Mutating a Minibinder Against a DUF2867 Domain-Containing Protein

The target is a DUF2867 domain-containing protein from Parvibaculaceae.

Target sequence: MAIRETTLPASSALNALRVRGDFLDCFFGSHGPTQVSTMEAAHIAMSQMPGWATTLMAARNAIVGPLGLKTGSSAPPAPPPAQTGVGDSIGIFKIISASDTEVVVGEDDRHLNFRASIFKDDAGFYLATWVKPHNLAGHAYLATIMVFHKLIVRDAVQRIVTSHPAS

Starting binder, 68 residues: SRREEVREQLEALAEERRENAAFFAELLERVDRGEEGDEEEYEEILAFAAIAEALFDAMEEFLRRQLQ

Backbone model:
């Protein structure tokens, strides 16, 4: 089943953040033969990157490091999925909220506010991204992230729906 | 076909790159005109533009390797 762009689920926590003009997108993939938990999906999406994505991140880090932006290199490793909860970090993002149906991660800085939602229902998994830029540099940062965003997100959803639970 | 799909992806990438460059140019022009932002913000926008160009280069290289 192909990964497709869709609308944010009505019960997603990101609905409380929606303001007209903010960036919001959502990508969906149908469940495969088995389903990972929502927290496992968050780990797959945020901490397990293919080699091509690692190469893109290395190029980014070489440039953004001098700007003081987060690179993920000093973040503590995430606990195993069964032990991961609100307040923990996955990569450069903190877990803001978590339930059986939705995990929200994010970070805020002087340029923008960012949230990603991993949402699970009977049909499949949704990975939504919300961004609110604060200034012209924030709009520039958003434009930079968007260069590879759809590739990263489509790949992440594909990996989620094709994965097998740890047990 | 896979080759045709990659070619379409390269064409889409080129269009996105042009639009991105135009967007950054407009942001820089707004700062230059004194409409919004300051010298520090101007330098940050330049740095983000350079990052975006490096990412476009990397993505293009990745796609072109799929044709070999």
């Amino acid at each position: 089943m192909a990964i497709r762009e869709t609308t944010l689920p009505a019960s997603s926590a990101l609905n409380a953040l929606r303001v007209r003009g903010d960036f919001l997108d959502c990508f969906f993939g149908s469940h495969g033969p088995t389903q990972v938990s929502t927290m496992e999906a968050a780990h797959i999406a945020m901490s397990q990157m293919p080699g091509w994505a690692t190469t893109l991140m290395a190029a980014r880090n070489a440039i953004v490091g001098p700007l003081g932006l987060k690179t993920g290199s000093s973040a503590p490793p995430a606990p195993p999925p069964a032990q991961t909860g609100v307040g923990d970090s996955i990569g450069i993002f903190k877990i803001i909220s978590a339930s059986d149906t939705e995990v929200v991660v994010g970070e805020d800085d002087r340029h923008l506010n960012f949230r990603a939602s991993i949402f699970k229902d009977d049909a499949g998994f949704y990975l939504a991204t919300w961004v609110k830029p604060h200034n012209l540099a924030g709009h520039a940062y958003l434009a930079t992230i968007m260069v590879f965003h759809k590739l990263i997100v489509r790949d992440a959803v594909q990996r989620i729906v094709t994965s097998h639970p740890a047990s | 076909s896979r080759r045709e799909e990659v070619r379409e992806q390269l064409e889409a990438l080129a269009e996105e790159r042009r639009e991105n460059a135009a967007f950054f140019a407009e942001l820089l022009e707004r700062v230059d005109r004194g409409e919004e932002g300051d010298e520090e913000e101007y330098e940050e926008i330049l740095a983000f533009a350079a990052i975006a160009e490096a990412l476009f280069d990397a993505m293009e290289e990745f796609l072109r390797r799929q044709l070999q």

All structures and binding effects below come from a computer model, and none has been measured.

1. The first mutant combines E41->L and L55->V, both in the binder's second helix. E41 hydrogen-bonds to the backbone of target L136 and A137, while L55 rests against target L56, V147 and F148. Owing to this pair, the predicted complex weakens greatly, and the starting design remains the incumbent, the best so far. The model cannot place the mutant reliably. Leucine cannot make glutamate's hydrogen bonds and valine shortens the reach at 55, so either could be responsible.

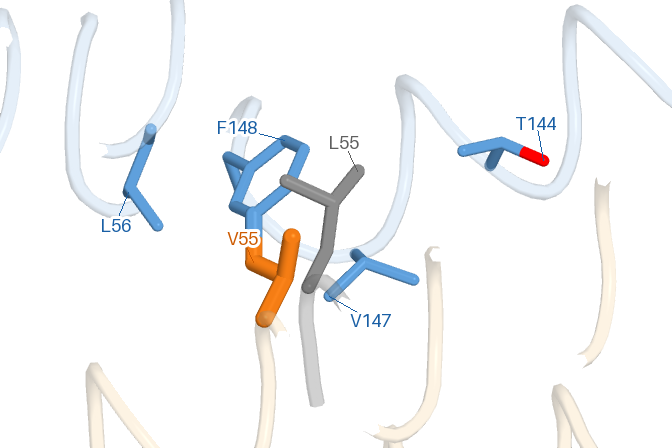
L55->V near target L56, T144, V147 and F148, with the old side chain gray, the new one orange and target residues blue. Throughout, dashed lines are the polar contacts of just the one model drawn; the discussion ignores those that don't recur across predictions.

2. F48->Y adds a hydroxyl to a second-helix ring that lies against target A140 and Y141. The modelled interface is likely worse than the incumbent's, and the mutation is dropped. Tyrosine keeps those contacts, reaches target L67 and A137, and hydrogen-bonds to H111. The new bond may not repay the cost of stripping water from the hydroxyl.

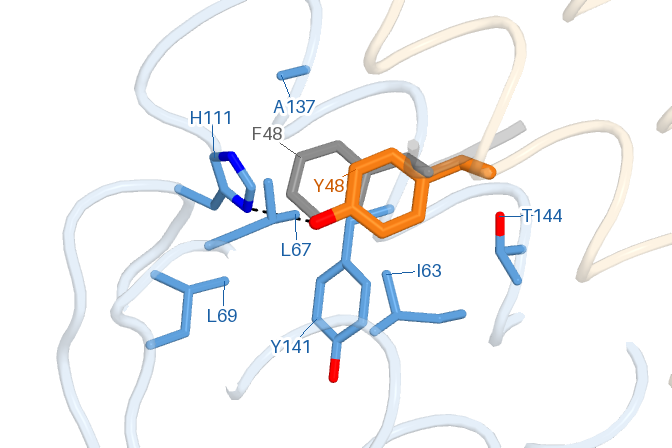
F48->Y among target residues including L67, H111, A137 and Y141.

3. F24->Y makes the same substitution in the first helix, where the ring covers target A140 and A143. The calculation suggests poorer binding, so F24 stays. Tyrosine hydrogen-bonds to target T144 and the backbone of A140, but no longer covers A143, and binder L27 loses target H139. Close nonpolar contact seems to suit these small alanines better than added hydrogen bonds.

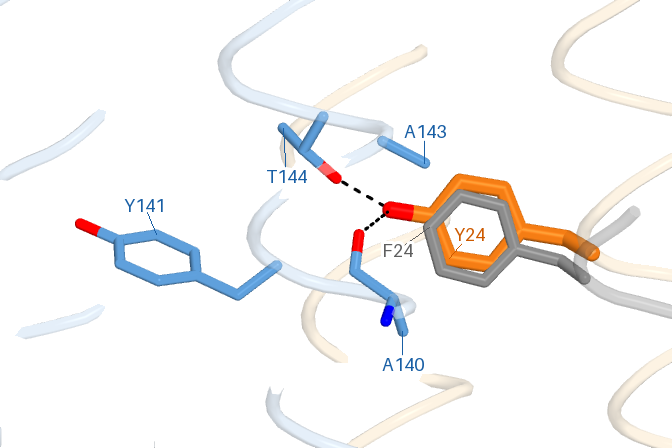
F24->Y beside target A140, Y141, A143 and T144.

4. E16->S alters a first-helix residue that grazes target M146 and V147, and A50->P a second-helix residue with no lasting target contact. With both mutations, the complex is predicted to weaken, and neither is kept. S16 touches target V147 and P50 stays clear of the target, while binder F24, L27 and E41 each lose a contact. Proline disrupts a helix's backbone hydrogen bonding, making it the likelier cause, though it is not tested alone.

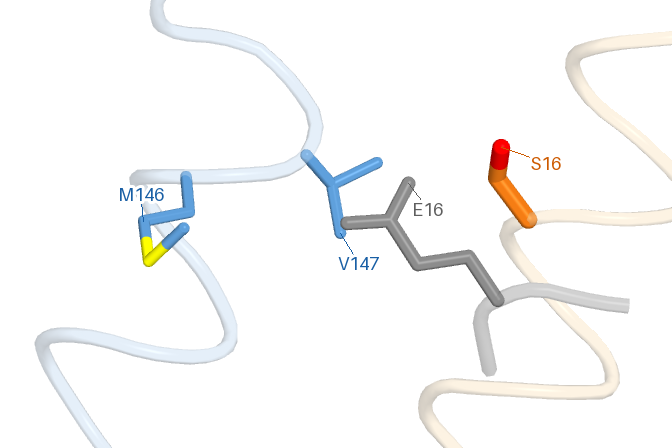
E16->S near target M146 and V147.

5. E36->F changes the loop between the binder's helices, where glutamate leans on target L136. The predicted interface is far worse than the incumbent's, and E36 stays. No dependable bound structure emerges, and the one original contact does not explain so large an effect. Perhaps the loop needs a polar, water-facing residue to hold its shape.

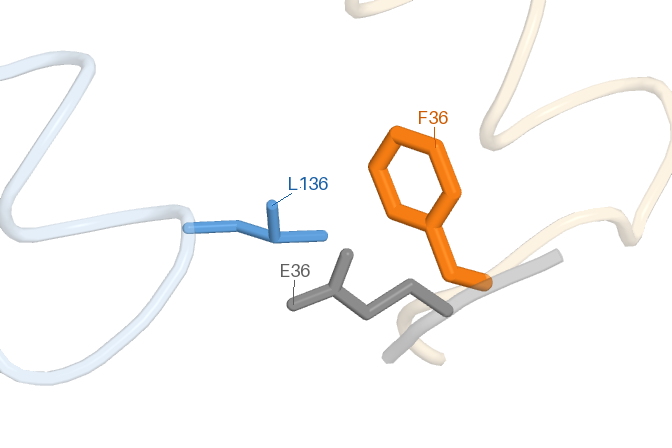
E36->F beside target L136.

6. E44->V replaces a second-helix glutamate that forms a salt bridge with target R110, hydrogen-bonds to H111 and touches A137. Modelling suggests poorer binding, and the incumbent stands. Valine only brushes A137. Short and uncharged, it can replace neither polar interaction with the target's loop, which probably accounts for the loss.

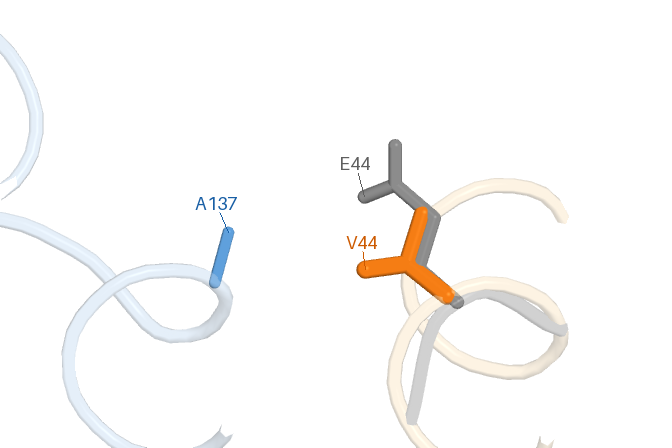
E44->V near target A137, with the old binder laid onto the new pose.

7. L27->D and A52->K put charges in the first and second helices, respectively. L27 sits against target H139 and A140, and A52 against T144. Owing to these mutations, the computed complex weakens severely, and both are discarded. The model finds no convincing arrangement of the two proteins. Burying either charge could be costly, and lysine may also be too large for alanine's place.

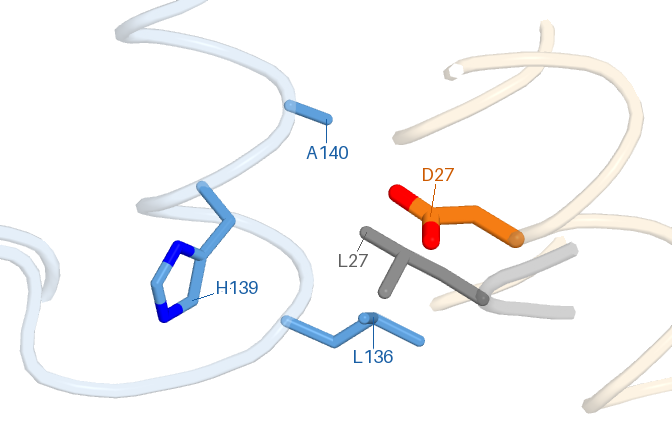
L27->D beside target L136, H139 and A140.

8. L55->Q puts an amide in place of the leucine that contacts target L56, V147 and F148. The modelled interface is likely better than the incumbent's, and this mutant becomes the new incumbent. Glutamine gives up L56 but retains V147 and F148 and hydrogen-bonds to the backbone of target T144. Binder F48 also gains contact with target H111. The amide probably pays its way by finding a backbone partner while preserving most of the packing.

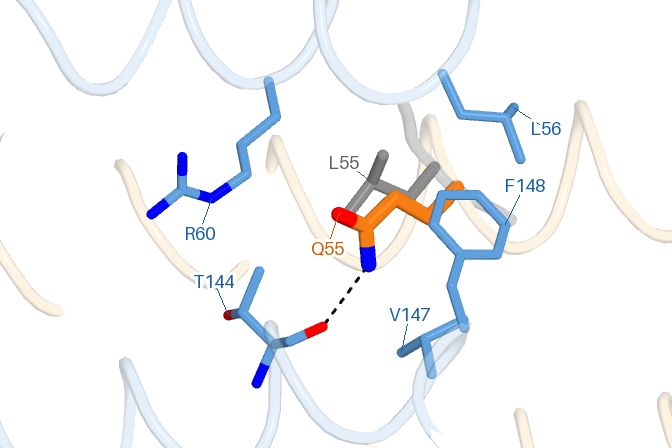
L55->Q among target L56, R60, T144, V147 and F148.

9. On this Q55 background, E41->A removes the side chain bonded to the backbone of target L136 and A137. It comes with I51->K, at a second-helix position that contacts target I63, V64 and T144. The calculation suggests much poorer binding, so both are dropped. A41 has no persistent contact, K51 only skims isoleucine's former partners, and binder E44 loses its bonds to target R110 and H111. Lost anchoring and a charge beside a hydrophobic patch may both contribute.

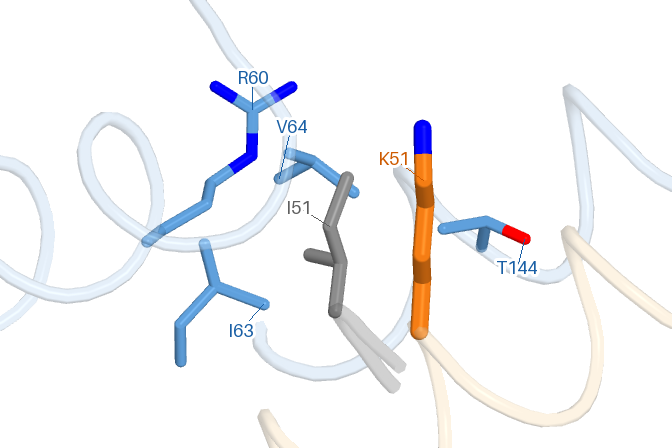
I51->K near target R60, I63, V64 and T144.

10. E41->F, made alone, sets an aromatic ring where glutamate bonds to the backbone of target L136 and A137. The complex is predicted to weaken greatly, and E41 is retained. Phenylalanine touches target N135, L136 and A137 but makes no hydrogen bonds. L136 and A137 begin a target helix, where exposed backbone NH groups typically welcome a carboxylate. Packing alone appears to be a poor substitute.

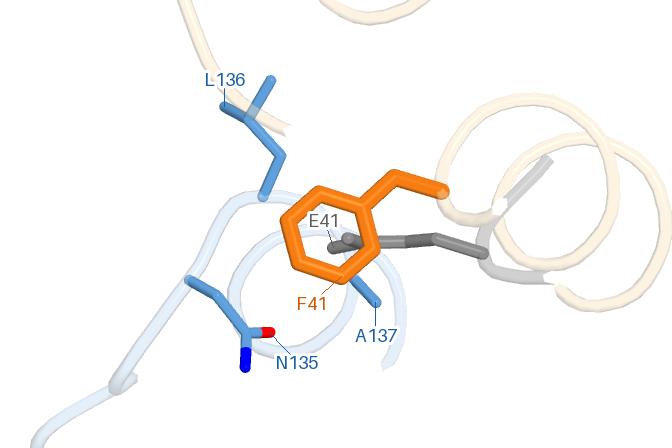
E41->F beside target N135, L136 and A137.

11. E41->D shortens that same acidic side chain, while A58->I enlarges a second-helix residue that grazes target L56. The predicted interface is about equal to the incumbent's, and neither mutation is carried forward. D41 makes only faint contact with target A137, but binder E36 now hydrogen-bonds to the backbone of L136, and I58 meets target L56 and F148. The retained charge, the substitute bond or the added packing may cushion the loss of glutamate's bonds.

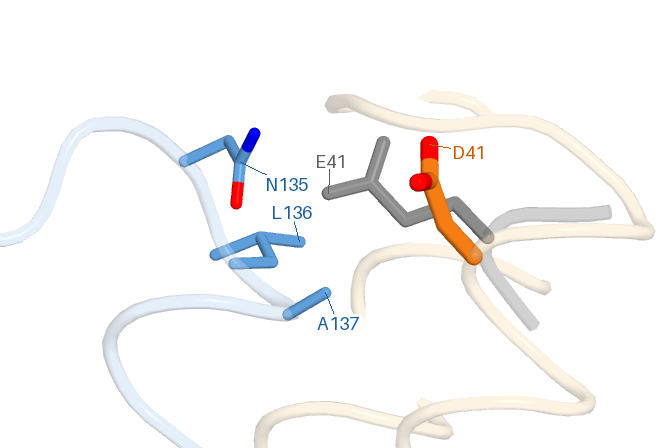
E41->D near target N135, L136 and A137.

12. I51->G removes the side chain lying against target I63, V64 and T144. Q55->N shortens the amide that bonds to the backbone of T144 and touches V147 and F148. Modelling suggests essentially unchanged binding, and the incumbent stands. G51 has little contact, while N55 keeps glutamine's interactions and adds target R60. Binder F48 now reaches target V64, so neighboring residues may partly make up for the missing isoleucine.

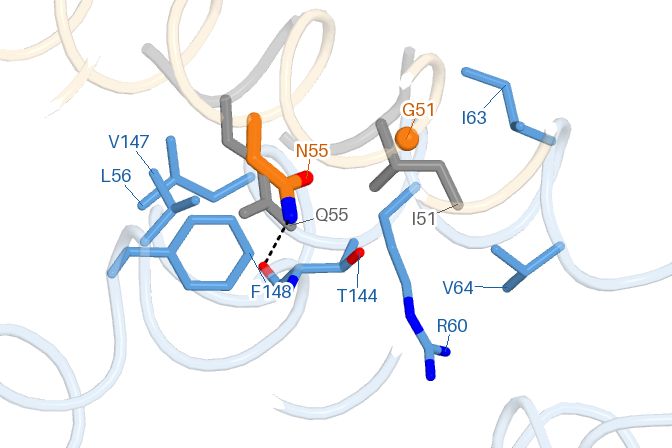
Q55->N and I51->G among target residues including R60, I63, V64, T144 and F148.

13. E36->L replaces the loop residue next to target L136, and E40->W a nearby glutamate with no regular target contact. With this pair, the predicted complex weakens sharply, and both are discarded. The model gives no trustworthy placement. The result echoes the second-hand nature of any inference without a structure: as with E36->F, a hydrophobic residue at 36 may be poorly tolerated, but the tryptophan could also contribute.

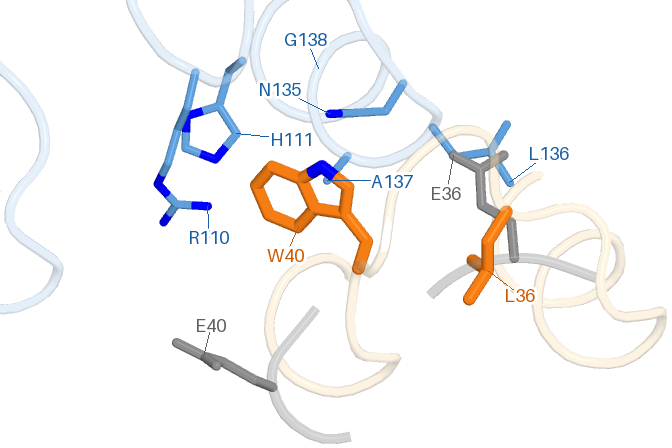
E36->L and E40->W near target R110, H111 and N135 through G138.

14. E41->K reverses the charge facing the backbone of target L136 and A137, and I51->V trims the side chain on target I63, V64 and T144. The modelled interface is likely worse than the incumbent's, so neither is kept. K41 touches only A137, although binder E36 again bonds to L136. V51 exchanges V64 for R60. Lysine is the likelier cause, since a positive charge suits the start of a helix poorly and even glycine at 51 is tolerated alongside N55.

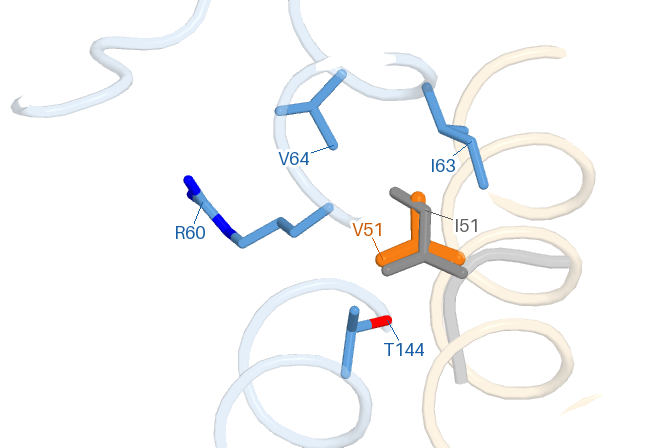
I51->V near target R60, I63, V64 and T144.

15. E16->Q neutralizes a residue with no stable target contact in the incumbent. M59->F changes a second-helix residue resting on target V147 and F148. The calculation suggests better binding, and this mutant becomes the incumbent. Q16 hydrogen-bonds to the backbone of target M146, while F59 lies against F148 and L151. An amide can donate a bond that a carboxylate cannot, and a rigid ring suits a hydrophobic patch, but the gain cannot be assigned to either mutation alone.

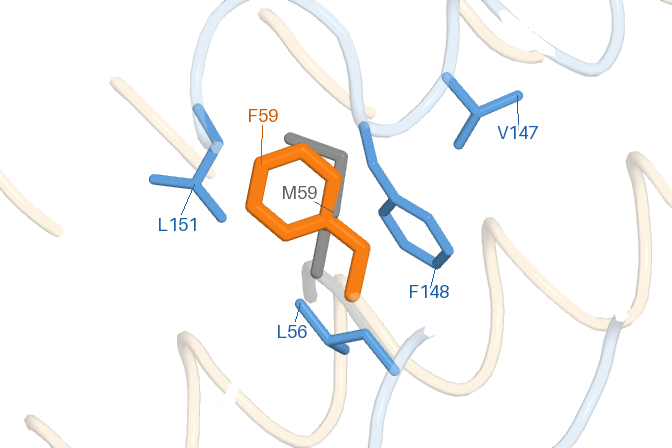
M59->F among target L56, V147, F148 and L151.

16. A47->F enlarges a second-helix residue that touches target L67. With this mutation, the predicted complex holds about as well as before, and A47 stays. The ring spreads across target I63, L67 and L69, while binder F48 loses L69. The new ring may partly displace its neighbor, leaving little net benefit.

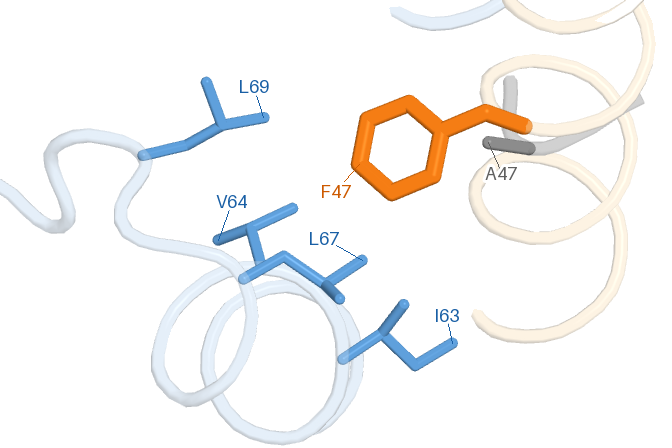
A47->F beside target I63, V64, L67 and L69.

The best design overall is mutant 15, which carries E16->Q, L55->Q and M59->F. It is predicted to bind far better than the starting design, and its interface is modelled with confidence.

Final binder: SRREEVREQLEALAEQRRENAAFFAELLERVDRGEEGDEEEYEEILAFAAIAEAQFDAFEEFLRRQLQ

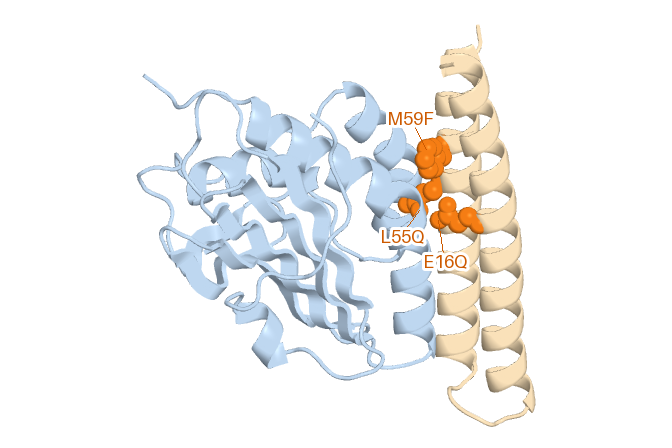
The final complex, with the target pale blue, the binder pale orange and the side chains that differ from the start as orange spheres.

For this target, the predictions favor a nonpolar core with precisely placed polar groups. Binder F23, F24, L27, I45, F48 and A52 cover the target helix from L136 to T144, with phenylalanine preferred to tyrosine at 24 and 48. At one end, E41 bonds to the backbone of target L136 and A137, and E44 pairs with R110 and H111. At the other, an amide at binder position 55 bonds to the backbone of target T144. The combination of Q16, reaching the backbone of target M146, and F59, against F148 and L151, is also favored.

The predictions argue against losing the acids at binder positions 41 and 44 or making loop position 36 hydrophobic. Charges at 27, 51 and 52 and proline at 50 also look unwise, though each appears only alongside another mutation. Extra bulk at 47 brings no predicted gain: added contacts seem to help only when they do not cost the binder as much elsewhere.